# Nanobody edits at a charged site on the tryptophan synthase alpha chain

A protein surface rich in arginine, lysine, glutamate and aspartate poses a difficult chemical problem. Water already solvates these groups well, so a binder must compensate for the water it displaces while finding enough nonpolar surface to pack against. The site studied here, on the tryptophan synthase alpha chain of Chlorobium luteolum, was such a surface, formed by helices and adjoining loops. All structures and effects on binding described below were computed, and none was measured.

Target sequence: MTQKKENRITARLREDRKLLLAYYMPEFPVAGSTLPVLEALQDGGADIIELGIPFSDPVGDGPVIQNAAHIAIRNGVSVRSLLELVRKARAGEGCRKITVPILLMGYSNPLIAYGGDCFLHDAVKAGVDGLLIPDLPPEESADFLQRAKSLGLTVVYLISPVTPPERIEWIDSLSTDFSYCLAVNATTGTAKLADASTEASVDRYLERVRLHARKKFVVGFGIRDRARVEHMWRLADGAVVGTALLEHIAGAPNPGEAARRAGEFWRGLR

Starting nanobody (VHH): QVQLQESGGGLVQPGGSLRLSCAASGTSNELYVMGWYRQAPGKERELVASINSYGETLYAESVEGRFTISRDNVKNTLYLQMNSLKPEDTAMYYCRDYATRSWGQGTQVTVSS

Structure prediction before any mutation:
């Protein structure tokens, strides 16, 4: 009987607790930062690390993430170099072995340019546990995402404030482990809540998701400190912190300082 | 940490009615989405109904039209009105608070002919 290796994300989600997920942009703020920052986030207790694949299109990301992506590209990050960094992290080359679950978050164009299926195989081999591709809705990517699932990768789908109940249920049925709740409609490029002046609060949106989703979901907007993490944990199964982490390390002059600041910040959220 | 206490279960004939209650106590935090689940012997625990703090509800198809979930936000109490009970409704019924991932200890409902 062959031993079947369980996906690290799936195993983490089986734990009966709320999760804290870190979003990080490789080689930000300076070249060489990735492995030390991953180590610091793991040591600080990050439950899942989301690694951004930098993309040059400024639409769809907030200004902090766009700037971090620009710097990452300037520092030489590509899909290939990112997968090599993950391989090194898993092997303990240049850092302690990284065992925390890793989710890649990135737009479809760099992945298609890499070679599609070749990317999936190389990601699994490097030790990537899952994918989130914001511009690939399930209608437009069924074959590719199904192949990702068949290789044992977690596939994360997006829910937005304007997603109707029936579609929430459909997205939930497709997700392998969890769904990701956005503050804005990611498919239109309009980065805005539906109605800020009469806003049903973020709370009402997330309570609607809770009614219609049978699996877990996470939320990653406006989370900058422990109090906001705790609030989001009441509404969701996990909280994602990205912009605040990136801002906290942005001024670091070298990889060691970036890692120190990342670890300090993360421990303060915990 | 919220404490959940179910009550109202019992033995009832087919076609009968029961009203389950779940009292929530402990933390002073607001209650958001709550639900009722059930588990029959040899089966997995399944959702029966859920309700959010705005009064929006969802029902399992097997109970829609027969069961009504409701809540009293002043008393922090969740209810399940169960009408037209069938033998297949026999199960241990559990209250859940999603925010804290808490379960009650359960209350037995037995529908026997």

Residues were numbered sequentially along each chain, without an antibody numbering scheme. Each design was made from, and compared with, the best sequence so far, called the parent sequence. Edited positions always belong to the nanobody.

## 1. Positions 50 and 101

The first design combined S to R at position 50 (CDR2) with R to N at position 101 (CDR3), and was predicted to bind more tightly. S50 had only grazed target L211. R50 packed against it and donated hydrogen bonds to the backbone of target R210, L211 and A213, while nanobody L58 gained contact with target L211 and H212. Nanobody N52 lost its L211 contact.

R101 had packed along target D16, R17 and K18 and formed salt bridges with D16 and D237, but lay near the like-charged K216. The neutral N101 instead hydrogen-bonded to target D16. Neither edit could be credited alone, and both were carried forward.

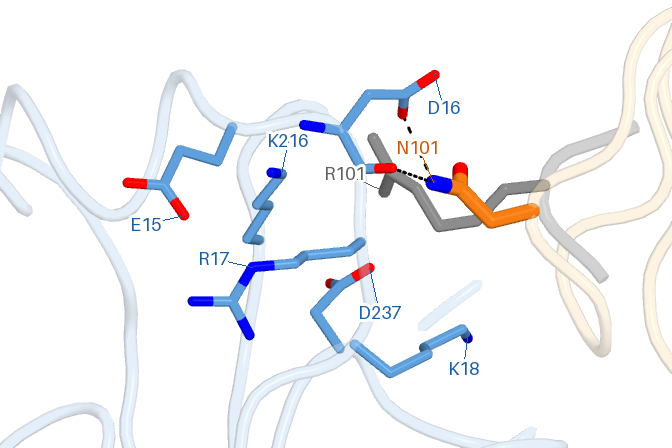
R to N at position 101 near target D16, R17, K18, K216 and D237, with the old side chain gray, the new one orange and target residues blue. Each close-up shows one of several predicted models, with close polar atoms joined by dashes; the text follows the consensus of the predictions, so the two can differ.

## 2. Positions 32 and 53

With Y to F at position 32 (CDR1) and S to G at position 53 (CDR2), the nanobody was expected to bind far more weakly, and its placement became uncertain. Y32 had rested against target E207, R234 and L235, and S53 had hydrogen-bonded to E207 through both side chain and backbone. Each edit removed a hydroxyl, and glycine may also have loosened the loop, but their effects could not be separated. The parent sequence was retained.

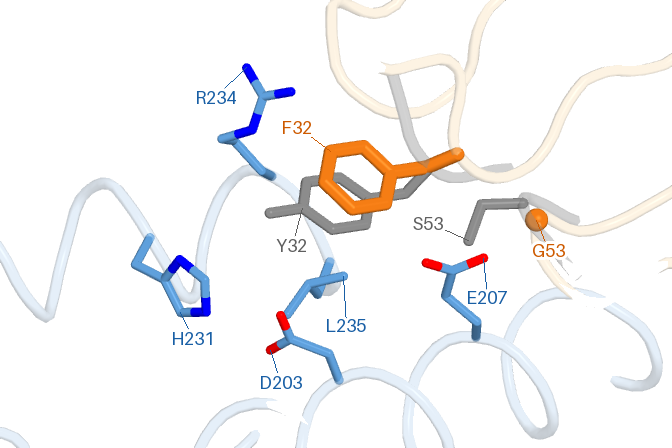
Y to F at position 32 and S to G at position 53, with target D203, E207, R234 and L235.

## 3. Position 52

N to T at position 52 (CDR2) was expected to enhance affinity. N52 had packed only on target E207, whereas T52 also reached L211, plausibly because its methyl group suited the leucine better than an amide did. Nanobody N29, Y32 and E56 gained contacts with target R234, D203 and L211, respectively. This design became the parent sequence.

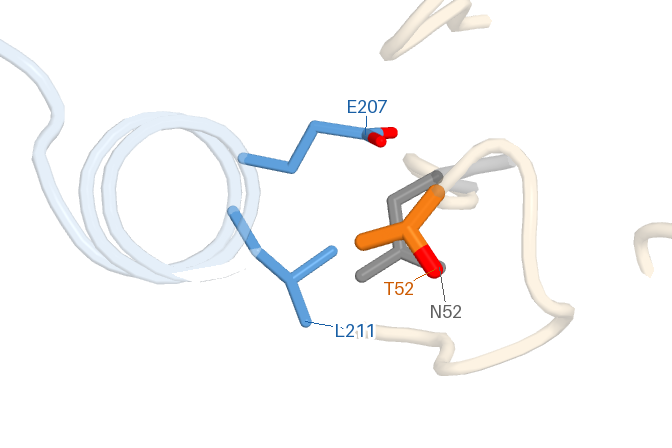
N to T at position 52, beside target E207 and L211.

## 4. Positions 52 and 54

A design carrying T to N at position 52 and Y to F at position 54 (CDR2) was predicted to bind more weakly. Position 52 and nanobody E56 lost contact with target L211, and nanobody Y32 with target D203. F54 packed on target R204 and E207 as tyrosine had. Undoing the previous edit was the likelier cause, although a contribution from F54 could not be excluded. Both edits were discarded.

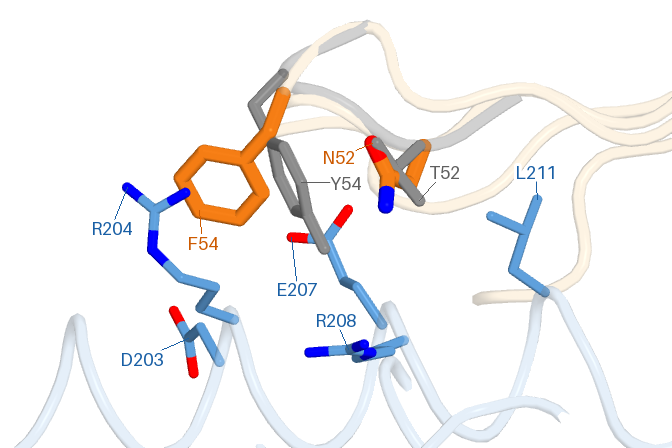
T to N at position 52 and Y to F at position 54, with target R204, E207 and L211.

## 5. Positions 32 and 51

Y to D at position 32, together with I to L at position 51 (CDR2), was expected to reduce affinity sharply and gave no reliable binding geometry. Y32 had hydrogen-bonded to target D203 and packed against D203, E207, R234 and L235. Aspartate removed the ring and would have placed negative charge near acidic residues. I51 had scarcely met target L211, but its replacement might also have mattered. The parent sequence stood.

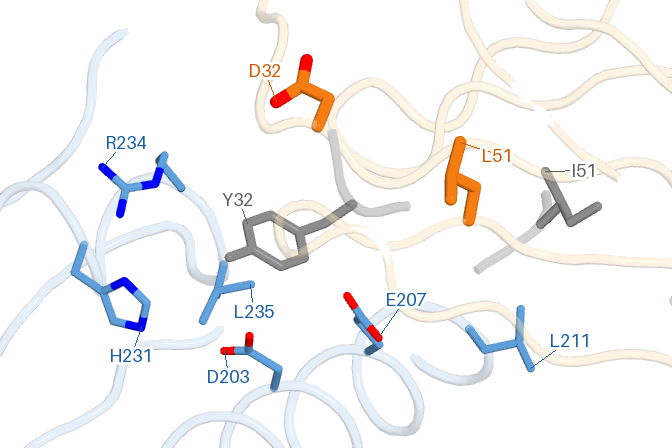
Y to D at position 32 and I to L at position 51, with target D203, E207, L211, R234 and L235.

## 6. Position 98

For Y to F at position 98 (CDR3), much weaker binding was predicted. F98 still packed on target R210, but the nanobody shifted, and hydrogen bonds from its residue 98 backbone to target K18 and from its R50 to the target L211 backbone disappeared. Because only a hydroxyl had been removed, that group probably helped to set the binding orientation. Y98 was kept.

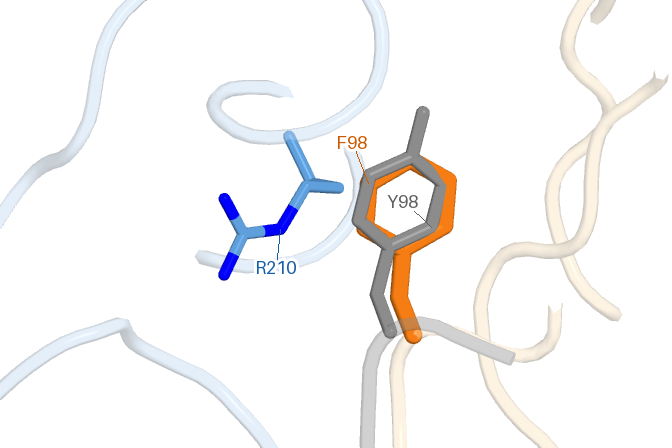
Y to F at position 98, beside target R210.

## 7. Position 51

I to F at position 51 was expected to reduce affinity greatly, and the complex could not be modelled with confidence. The marginal contact between I51 and target L211 did not explain this. Position 51 usually faces into the nanobody fold, so a bulky ring may have distorted CDR2. The edit was dropped.

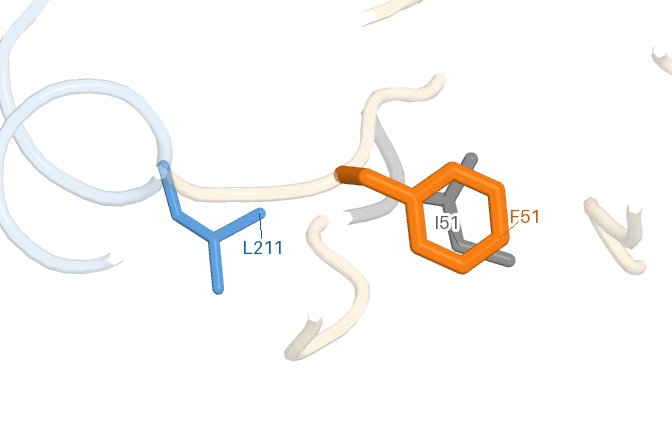
I to F at position 51, laid onto the pose of the parent sequence, with target L211.

## 8. Position 101

The design with N to L at position 101 was predicted to bind more tightly. It exchanged a hydrogen bond to target D16 for packing on target R17 and K18. Arginine and lysine have hydrocarbon stems beneath their charged tips, and leucine probably covered these without bringing a charge of its own. L101 entered the parent sequence.

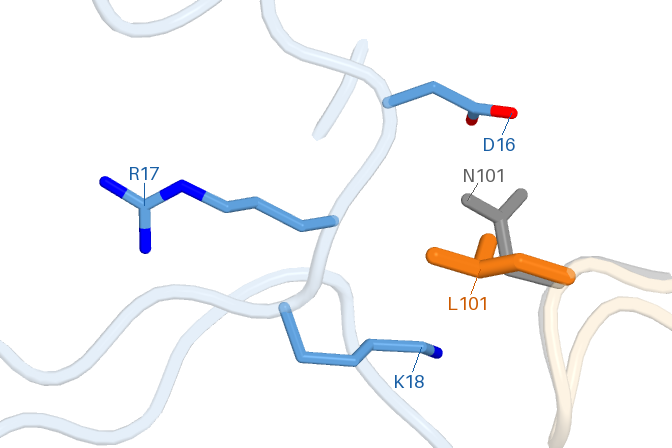
N to L at position 101, with target D16, R17 and K18.

## 9. Position 99

A large reduction in affinity was expected from A to V at position 99 (CDR3). Both residues packed on target R234, and nanobody Y32 even gained a hydrogen bond to target D203, so the contacts offered no explanation. The branched valine may have crowded the site or strained the loop. A99 was retained.

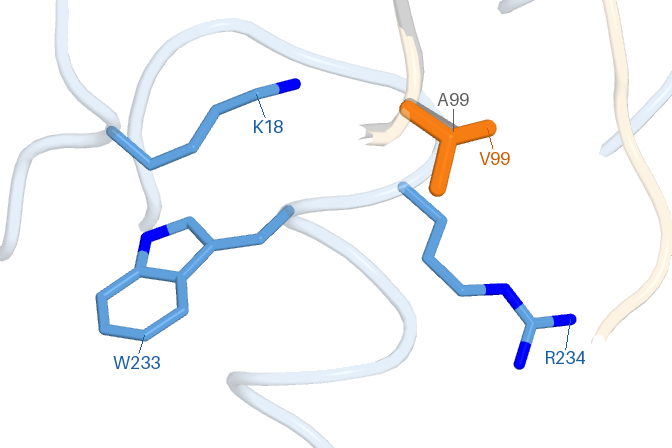
A to V at position 99, with target K18, W233 and R234.

## 10. Position 99

A to G at position 99 left predicted affinity essentially unchanged. G99 only brushed target K18, W233 and R234, and the hydrogen bond from nanobody Y32 to target D203 appeared again. Together with the valine result, this suggested that small size mattered more than the alanine's packing on R234. The parent sequence did not change.

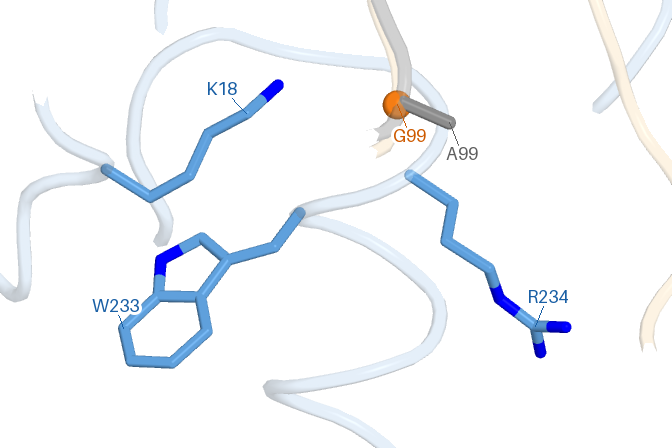
A to G at position 99, with target K18, W233 and R234.

## 11. Position 50

R to Y at position 50 gave a design predicted to bind much more weakly. Y50 preserved packing on target L211 and removed a like charge near target R214, and the Y32 hydrogen bond to target D203 recurred. However, the hydrogen bonds to the backbone of target R210 and A213 were lost. These carbonyls lay at a helix end, where arginine is a good partner, and engaging them apparently outweighed the repulsion. R50 stayed.

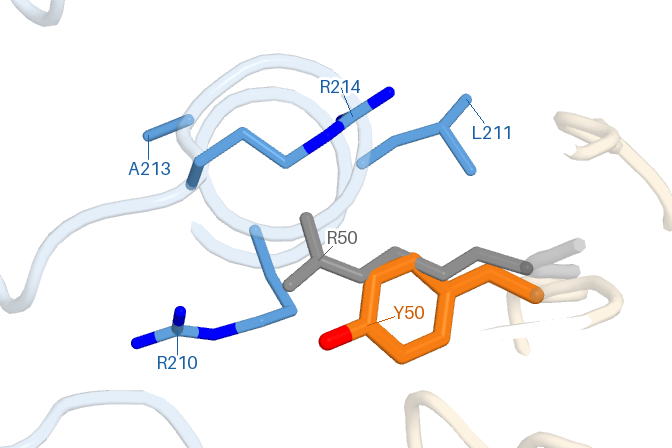
R to Y at position 50, with target R210, L211, A213 and R214.

## 12. Position 54

The design with Y to I at position 54 was expected to bind about as tightly as the parent sequence. I54 kept contact with target R204 but lost E207, suggesting that the ring's packing there contributed little. The edit was not adopted.

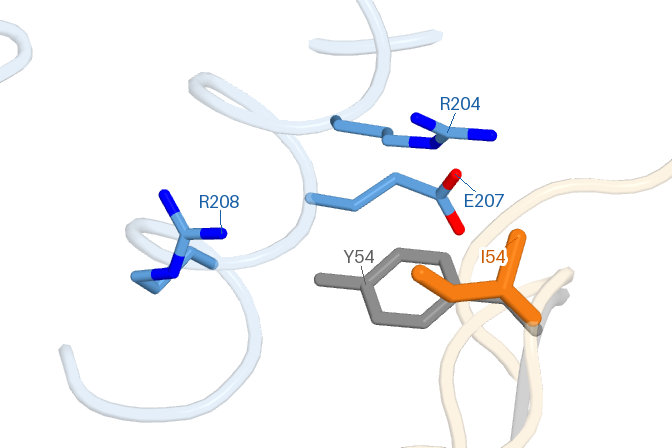
Y to I at position 54, with target R204, E207 and R208.

## 13. Position 54

Y to D at position 54 had no appreciable effect on predicted affinity. D54 gave up the tyrosine's packing, made only glancing contact with target R204 and formed no salt bridge. The position thus appeared tolerant of very different side chains, and Y54 remained.

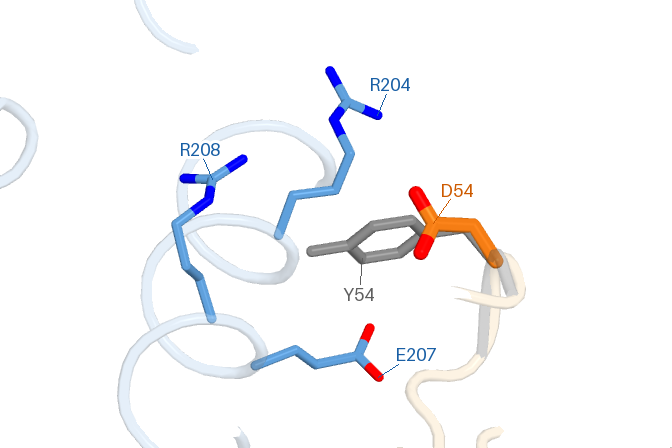
Y to D at position 54, with target R204, E207 and R208.

## 14. Positions 57 and 101

Combining T to D at position 57 (CDR2) with L to R at position 101 was expected to reduce affinity substantially. Position 57 lay only lightly against target L211 in both designs. R101 regained salt bridges with target D16 and D237 and still packed on K18, but lost R17 and brought positive charge close to K18 and K216. Repulsion may have offset the salt bridges, although D57 was never tested alone. Neither edit was kept.

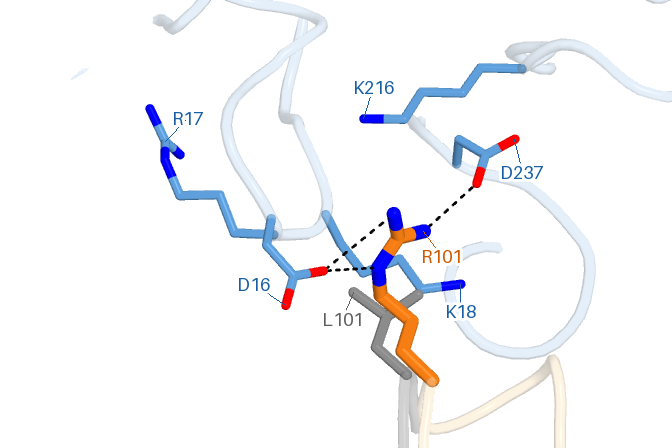
L to R at position 101, with target D16, R17, K18, K216 and D237.

## Resulting sequence and site preferences

The best sequence was design 8, which carried S to R at position 50, N to T at position 52 and R to L at position 101. It was predicted to bind far more tightly than the starting nanobody, with a confidently modelled interface.

Final nanobody: QVQLQESGGGLVQPGGSLRLSCAASGTSNELYVMGWYRQAPGKERELVARITSYGETLYAESVEGRFTISRDNVKNTLYLQMNSLKPEDTAMYYCRDYATLSWGQGTQVTVSS

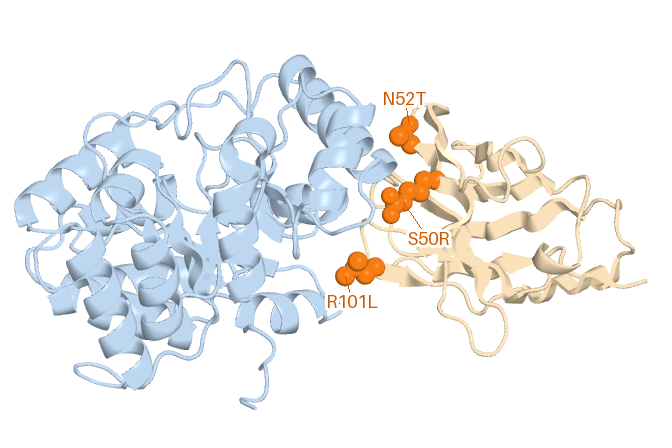
The final complex, with the target pale blue, the nanobody pale orange and side chains that differ from the start as orange spheres.

The predictions favored a nanobody that engaged target E207, R210 and L211 while reaching the D16 to K18 loop. The clearest preferences were arginine at position 50 for the target's backbone carbonyls, threonine at 52 against target L211, tyrosine with its hydroxyl at 98 by target R210, and leucine at 101 along target R17 and K18. They also supported keeping Y32 against target R234 and L235 and S53 bonded to target E207, though these were changed only in paired edits.

Position 54 appeared permissive, whereas position 99 favored a small residue, alanine or glycine. The predictions argued against an aromatic ring at 50 or 51, valine at 99 and, less certainly, aspartate at 32 or arginine at 101. On this charged surface, they favored backbone hydrogen bonds and well-fitted nonpolar packing over additional salt bridges.